# Designing a minibinder for a Paludibacter Ryr domain protein

The target is a ryanodine receptor Ryr domain-containing protein from Paludibacter sp., possibly just one domain of it. Its binding site spans several helices and loops, with both hydrophobic and charged side chains.

Target sequence: MVCAAKKSGTIVYDPQPIDLEDVELTENMIELREAIAENAHDVWAAARINEGWTVGLVRDDDKKQHPDLIPYADLPDSEKQYDRDMAMNTIKLVRKLGYDFVKHSNKELQRLLINKLRAQEEIYHCKKCGASVFKWQLYCDQCGNKLENNDFCN

Starting minibinder, with three helices and 67 residues: QDRDRRRRRDRRRDFRERYFSPQYFQSLFAFLQSYFGGLSEDAAEFRRDLSSALRDLLRAYDNERFQ

Computed backbone of the complex, before any changes:
Amino acid sequence: MVCAAKKSGTIVYDPQPIDLEDVELTENMIELREAIAENAHDVWAAARINEGWTVGLVRDDDKKQHPDLIPYADLPDSEKQYDRDMAMNTIKLVRKLGYDFVKHSNKELQRLLINKLRAQEEIYHCKKCGASVFKWQLYCDQCGNKLENNDFCN
Amino acid sequence: QDRDRRRRRDRRRDFRERYFSPQYFQSLFAFLQSYFGGLSEDAAEFRRDLSSALRDLLRAYDNERFQ
Repeated sequence: MVCAAKKSGTIVYDPQPIDLEDVELTENMIELREAIAENAHDVWAAARINEGWTVGLVRDDDKKQHPDLIPYADLPDSEKQYDRDMAMNTIKLVRKLGYDFVKHSNKELQRLLINKLRAQEEIYHCKKCGASVFKWQLYCDQCGNKLENNDFCN
Repeated sequence: QDRDRRRRRDRRRDFRERYFSPQYFQSLFAFLQSYFGGLSEDAAEFRRDLSSALRDLLRAYDNERFQ
């Protein structure tokens, strides 16, 4: 049931975020948390650099300077924590919505799965490097090429 | 008090610039789809489900974390 309207004839926005307190993270998700956090930082930093920002001791919008315009790995832990919190909540949200994570970069497992499914005659090939891929793969596990519908061939 | 207030304002602006941007959402979805390893047939539903829920989470976080 969607609760976006009120019976009093006045619509009040009442956001209903999903409760994440009962979602547990495994040790495998800690690596994913760091990758998501670093990506969020890098996307922000790249946008700032493209707009002419540089690193500085304090945030200064007039000079376009920010202290966090450095690599994620070099950030103090207190600064990383903001990105880590959002990454953790994102992972928990994905799992609460009923999705799960399978690490794409496990090349040996991917190769075993490809070989097993080859007998089912549903194997495709990456246009860039020729490696065997499945249609559900978003990126080639050998070369990293993004696999779009036109990038498959038999 | 002035130093603490400035730090709180800076952190809230940093948060909004980082997480309320289209670039963040697009990059996050591309990244997660890469990590899922082929949820292509569910991709549109996943984007809709996650986008709606994530926007609510971000708004609540912004209001409660930085008040």

All structures and outcomes here are computed, not measured. Each variant is compared with the parent sequence, the best design up to that point.

## Variant 1

Is D10E with R18K a predicted gain, loss or neutral change for binding? A gain, and both replacements carry forward. In helix 1, K18 preserves arginine's salt bridge to target D83 and packing against W44, while E10 only grazes target R59. Binder Y61 gains a hydrogen bond to target D85, but other contacts disappear, leaving the cause unclear.

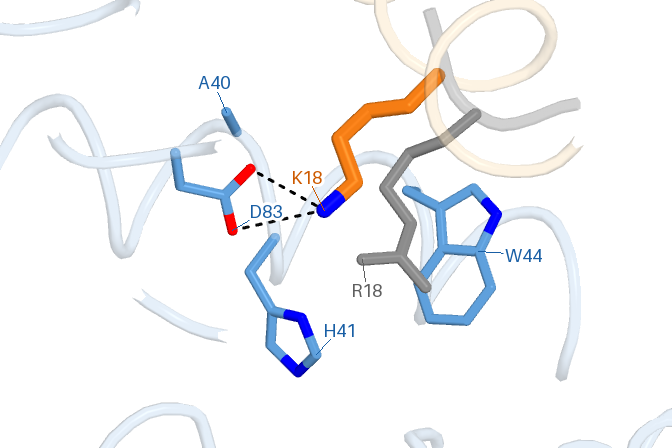
R18K near target A40, W44 and D83, with the old side chain gray, the new one orange and target residues blue. In every panel, a dashed line is a polar contact in that particular model; only those that persist from model to model count as bonds in the text.

## Variant 2

What happens to predicted binding with F29A and L50G? It falls sharply, with no reliable pose. Binder F29 has no steady target contact, and L50 only brushes target L93. Losing two bulky groups and putting flexible glycine in helix 3 may destabilize the binder itself.

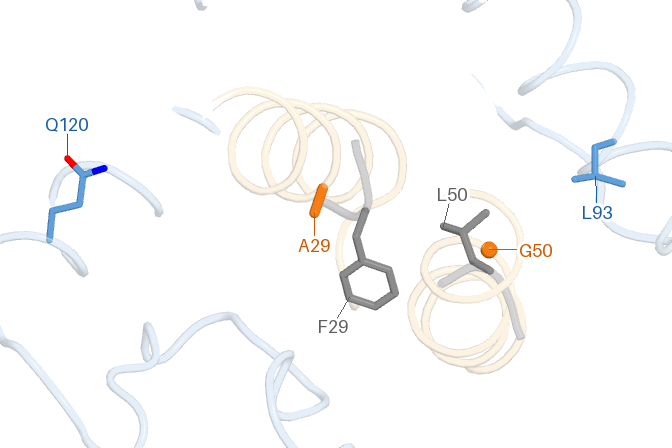
F29A and L50G with target L93 and Q120.

## Variant 3

True or false: the E10V, Y24F variant is predicted to bind less tightly than the parent sequence. True, by a wide margin. V10 rests against target R59, and F24 in helix 2 adds target M86 to its A40 contact. However, the binder shifts, and its F15, Y19 and Y35 lose packing, which may outweigh those additions.

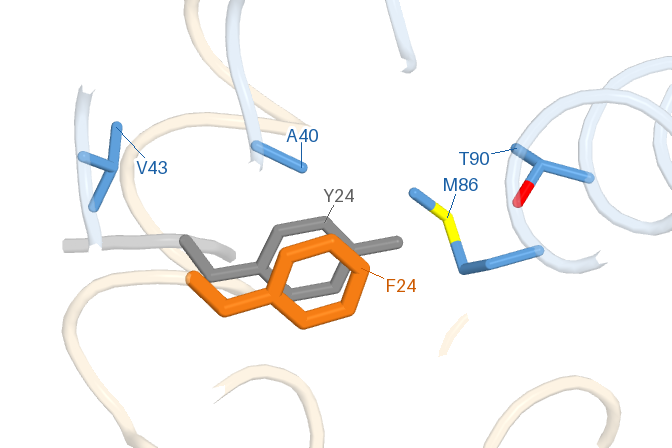
Y24F near target A40, V43 and M86.

## Variant 4

Do F46H and R65E leave predicted affinity intact? No, it drops. In helix 3, H46 still lies against target Y99 and adds a hydrogen bond. E65 keeps its contact with target Y82, but trades arginine's salt bridge to D85 for like-charge repulsion, a plausible cost.

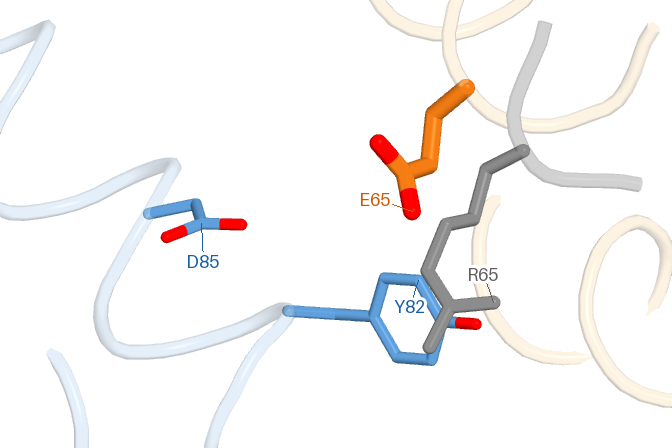
R65E beside target Y82 and D85.

## Variant 5

Label Y19L with L58F as a predicted gain, loss or neutral change. A large loss, with no dependable pose. Binder Y19 nestles against target A40, D83 and M86 and hydrogen-bonds to D83, a bond leucine cannot make. Phenylalanine may also crowd target M86, which binder L58 touches.

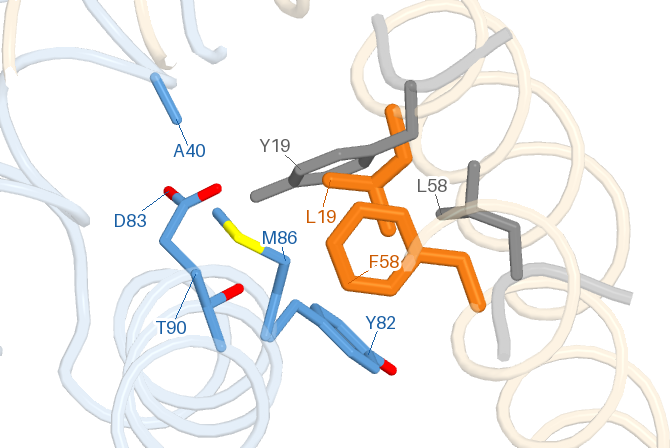
Y19L and L58F near target A40, D83 and M86.

## Variant 6

How does modelled binding respond to Y19V and L28N? It drops steeply, and placement becomes uncertain. Valine lacks the reach and hydroxyl of binder Y19, while asparagine puts a polar group where binder L28 meets target T90. Either could be responsible.

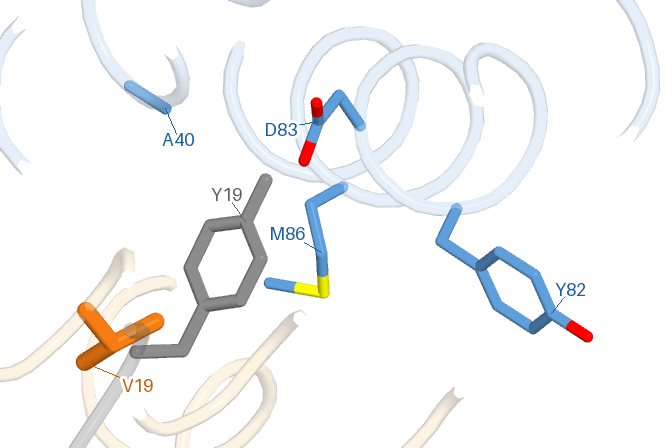
Y19V laid onto the earlier pose, near target A40, D83 and M86.

## Variant 7

True or false: K18Y with D42F weakens predicted binding. True, greatly, and no convincing pose emerges. Tyrosine cannot supply the charge that pairs binder K18 with target D83. Binder loop residue D42 has no steady target contact, though replacing it could affect the fold.

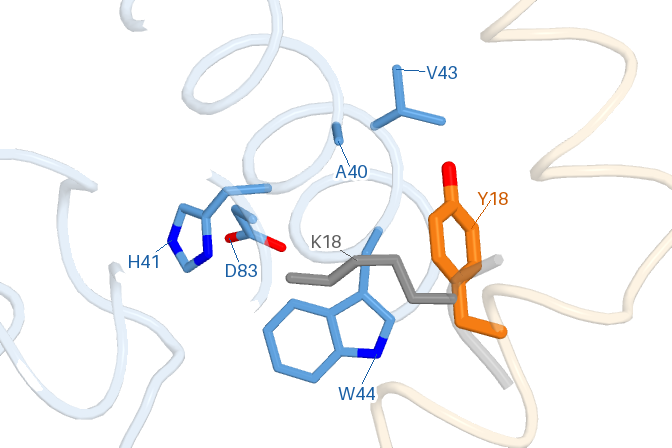
K18Y laid onto the earlier pose, near target W44 and D83.

## Variant 8

Is predicted affinity unchanged by R11K and L58T? No, it increases, and both join the parent sequence. In a shifted pose, K11 keeps arginine's contacts with target E79 and Y82 and adds a salt bridge to D68. The smaller T58 still touches target M86. Better charge pairing may help, though neither replacement is tested alone.

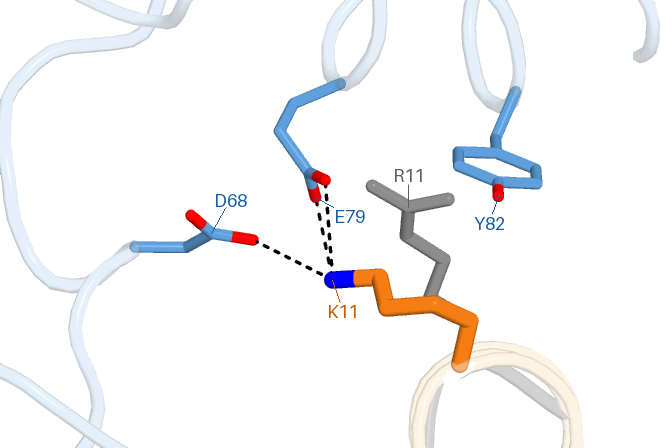
R11K with target D68, E79 and Y82, the old binder laid onto the new pose.

## Variant 9

Gain, loss or neutral: what is predicted for D14A with L32F? A loss. Binder F32 extends its packing from target F101 to I36, T90 and V94. But A14 gives up aspartate's salt bridge to target R59 and hydrogen bond to H66, and binder K11 loses target D68 as the pose moves. The polar losses seem to outweigh the extra packing.

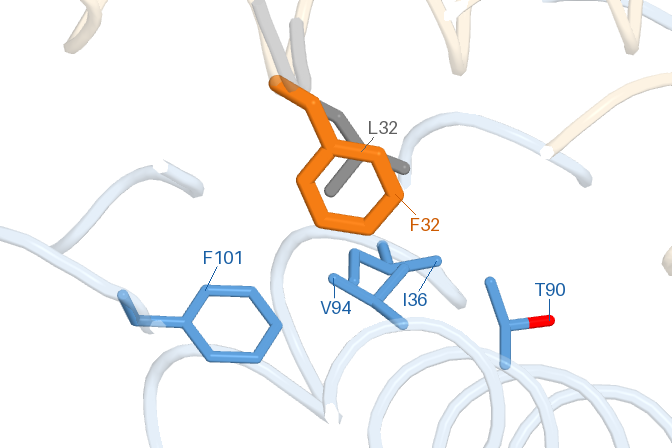
L32F among target I36, T90, V94 and F101, the old binder laid onto the new pose.

## Variant 10

What do Q33Y and G37K do to expected binding? It stays about level, so neither is kept. Although the pose shifts, Y33 in helix 2 finds no steady partner, like the glutamine before it, and loop residue K37 only skims target H104.

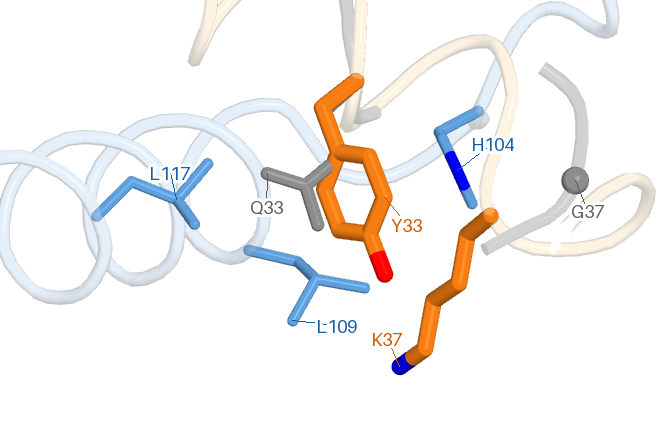
Q33Y and G37K near target H104 and L117, the old binder laid onto the new pose.

## Variant 11

True or false: the L39F, F46A variant is modelled as a weaker binder. True. Binder loop position 39 has no steady target contact with either side chain. F46 spans target V94 and Y99, whereas alanine reaches only Y99 in a shifted pose, probably leaving this hydrophobic patch less covered.

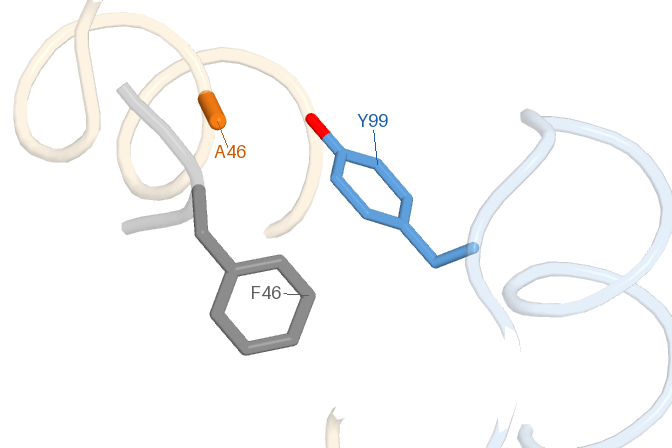
F46A beside target Y99, the old binder laid onto the new pose.

## Variant 12

Does predicted affinity hold with D14E and E17M? No, it drops heavily. E14 retains the bonds to target R59 and H66, but uncharged M17 forfeits salt bridges to target R48 and R59. The pose shifts, and binder R13 loses its pairing with target D61. This basic patch appears to favor an acid at binder position 17.

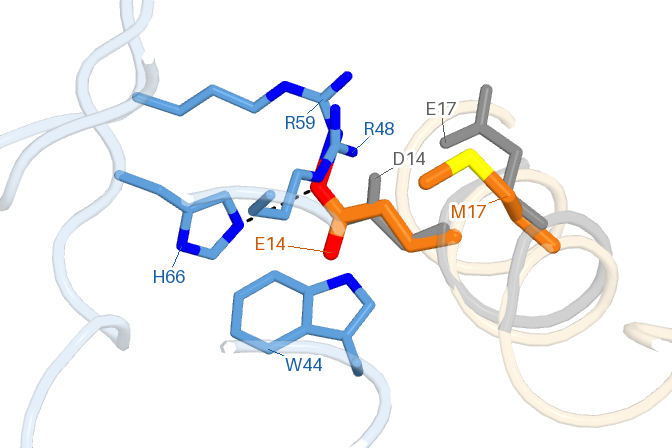
D14E and E17M near target R48, R59 and H66, the old binder laid onto the new pose.

## Variant 13

Classify Q33Y with F36L as a predicted gain, loss or neutral change. A gain, and both are kept. Loop residue L36 settles against target Y99, where phenylalanine merely grazed D100. In the shifted pose, Y33 meets target L117, and binder G37 forms a backbone hydrogen bond with target D100. Since Q33Y brought no gain alongside G37K, the smaller leucine may be what lets this region seat better.

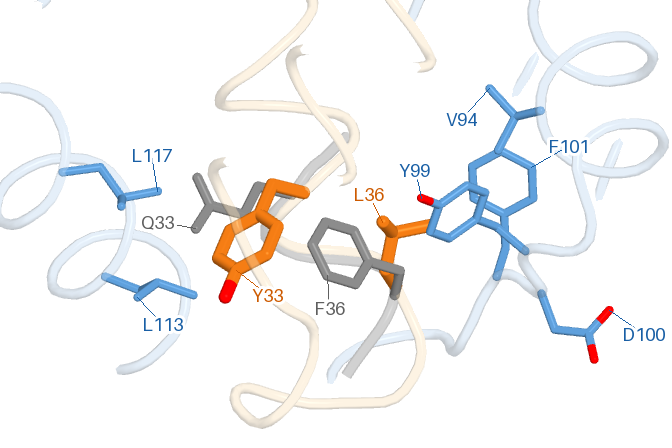
F36L and Q33Y near target Y99, D100 and L117, the old binder laid onto the new pose.

## Variant 14

Where does predicted binding go with Y24N and G37K? Far down, with no trustworthy pose. Asparagine removes the binder ring that rests on target A40. G37K was tolerated earlier, but glycine's flexibility may matter more now that its backbone bonds to target D100.

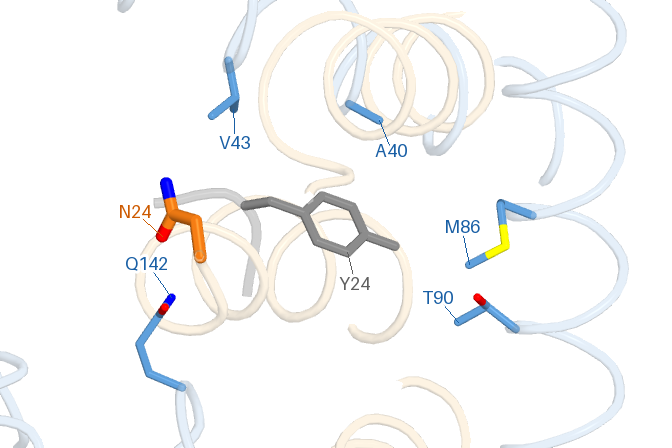
Y24N laid onto the earlier pose, near target A40, V43 and M86.

## Variant 15

True or false: A30P with F31L lowers predicted affinity. False; it is roughly equal, and the parent sequence stays. In helix 2, P30 picks up target I114, L117 and R118, which alanine did not steadily touch. L31 keeps target A35 and I36 but loses target L32. These changes may cancel.

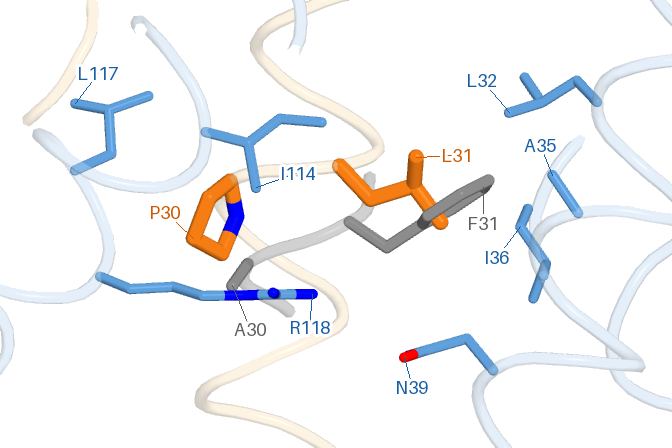
F31L and A30P near target L32, A35, I36 and L117.

## Variant 16

Is expected affinity preserved with K18N and A44G? No, it plunges, and the pose is unresolved. Short, neutral asparagine cannot reproduce binder K18's salt bridge to target D83 and probably loses its packing on A40 and W44. Binder A44 has no steady target contact, but glycine could loosen helix 3.

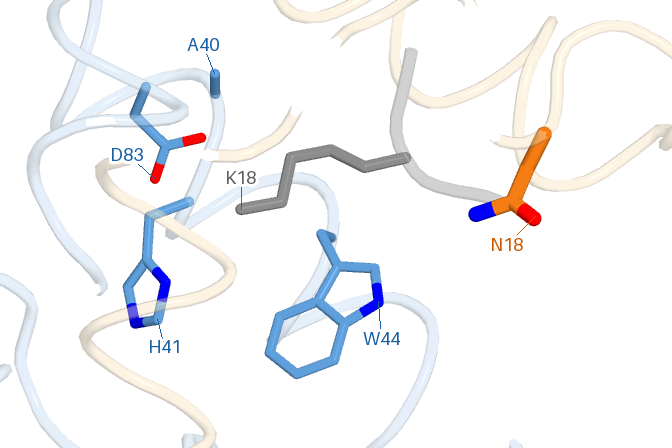
K18N laid onto the earlier pose, near target A40, W44 and D83.

## Variant 17

Is Y19R with Q23E a predicted gain, loss or neutral change? A large loss, without a credible pose. Arginine could in principle pair with target D83, but probably fits against A40 and M86 less well than tyrosine's ring. Binder Q23 only brushes target V43, so position 19 is the likelier cause.

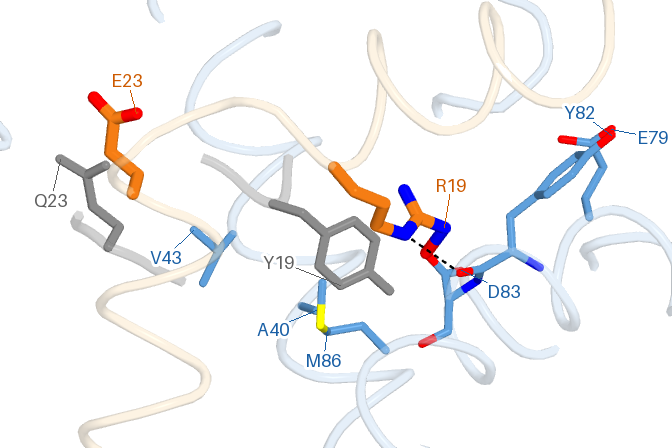
Y19R and Q23E near target A40, V43, D83 and M86.

## The final design

Variant 13 is the best overall, carrying D10E, R11K, R18K, Q33Y, F36L and L58T. It has a confidently modelled interface and is predicted to bind far better than the start.

Final sequence: QDRDRRRRREKRRDFREKYFSPQYFQSLFAFLYSYLGGLSEDAAEFRRDLSSALRDLTRAYDNERFQ

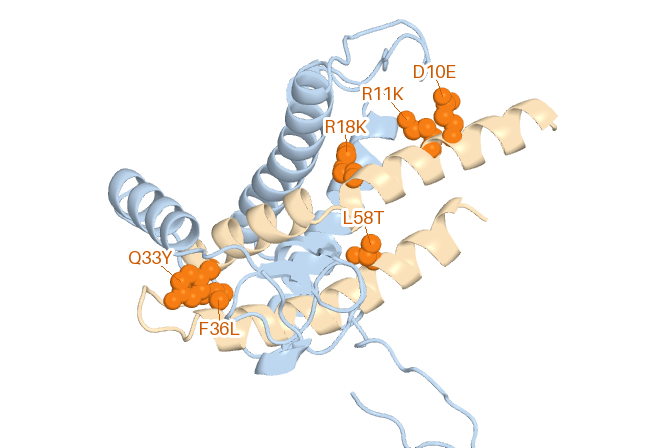
The final complex, with the target pale blue, the binder pale orange and side chains that differ from the start as orange spheres.

## What this target wants

Because replacements come in pairs, preferences at single positions are inferences. In binder helix 1, the predictions favor complementary charges: lysine at 11 for target D68 and E79, acids at 14 and 17 for the patch around target R48, R59 and H66, and a long, positive side chain at 18 for target D83. Tyrosine at 19 offers both a ring for target A40 and M86 and a hydroxyl for D83.

Further along the binder, they favor Y24 against target A40, L28 against target T90 and F46 across target V94 and Y99. Binder Y33, L36 and G37 together suit target L117, Y99 and D100.

The predictions argue against neutralizing binder positions 14, 17 or 18, replacing tyrosine at 19 or 24, placing an acid at 65 beside target D85, or introducing glycine into helix 3. Extra hydrophobic contact is not expected to help when it comes at the cost of established salt bridges or packing.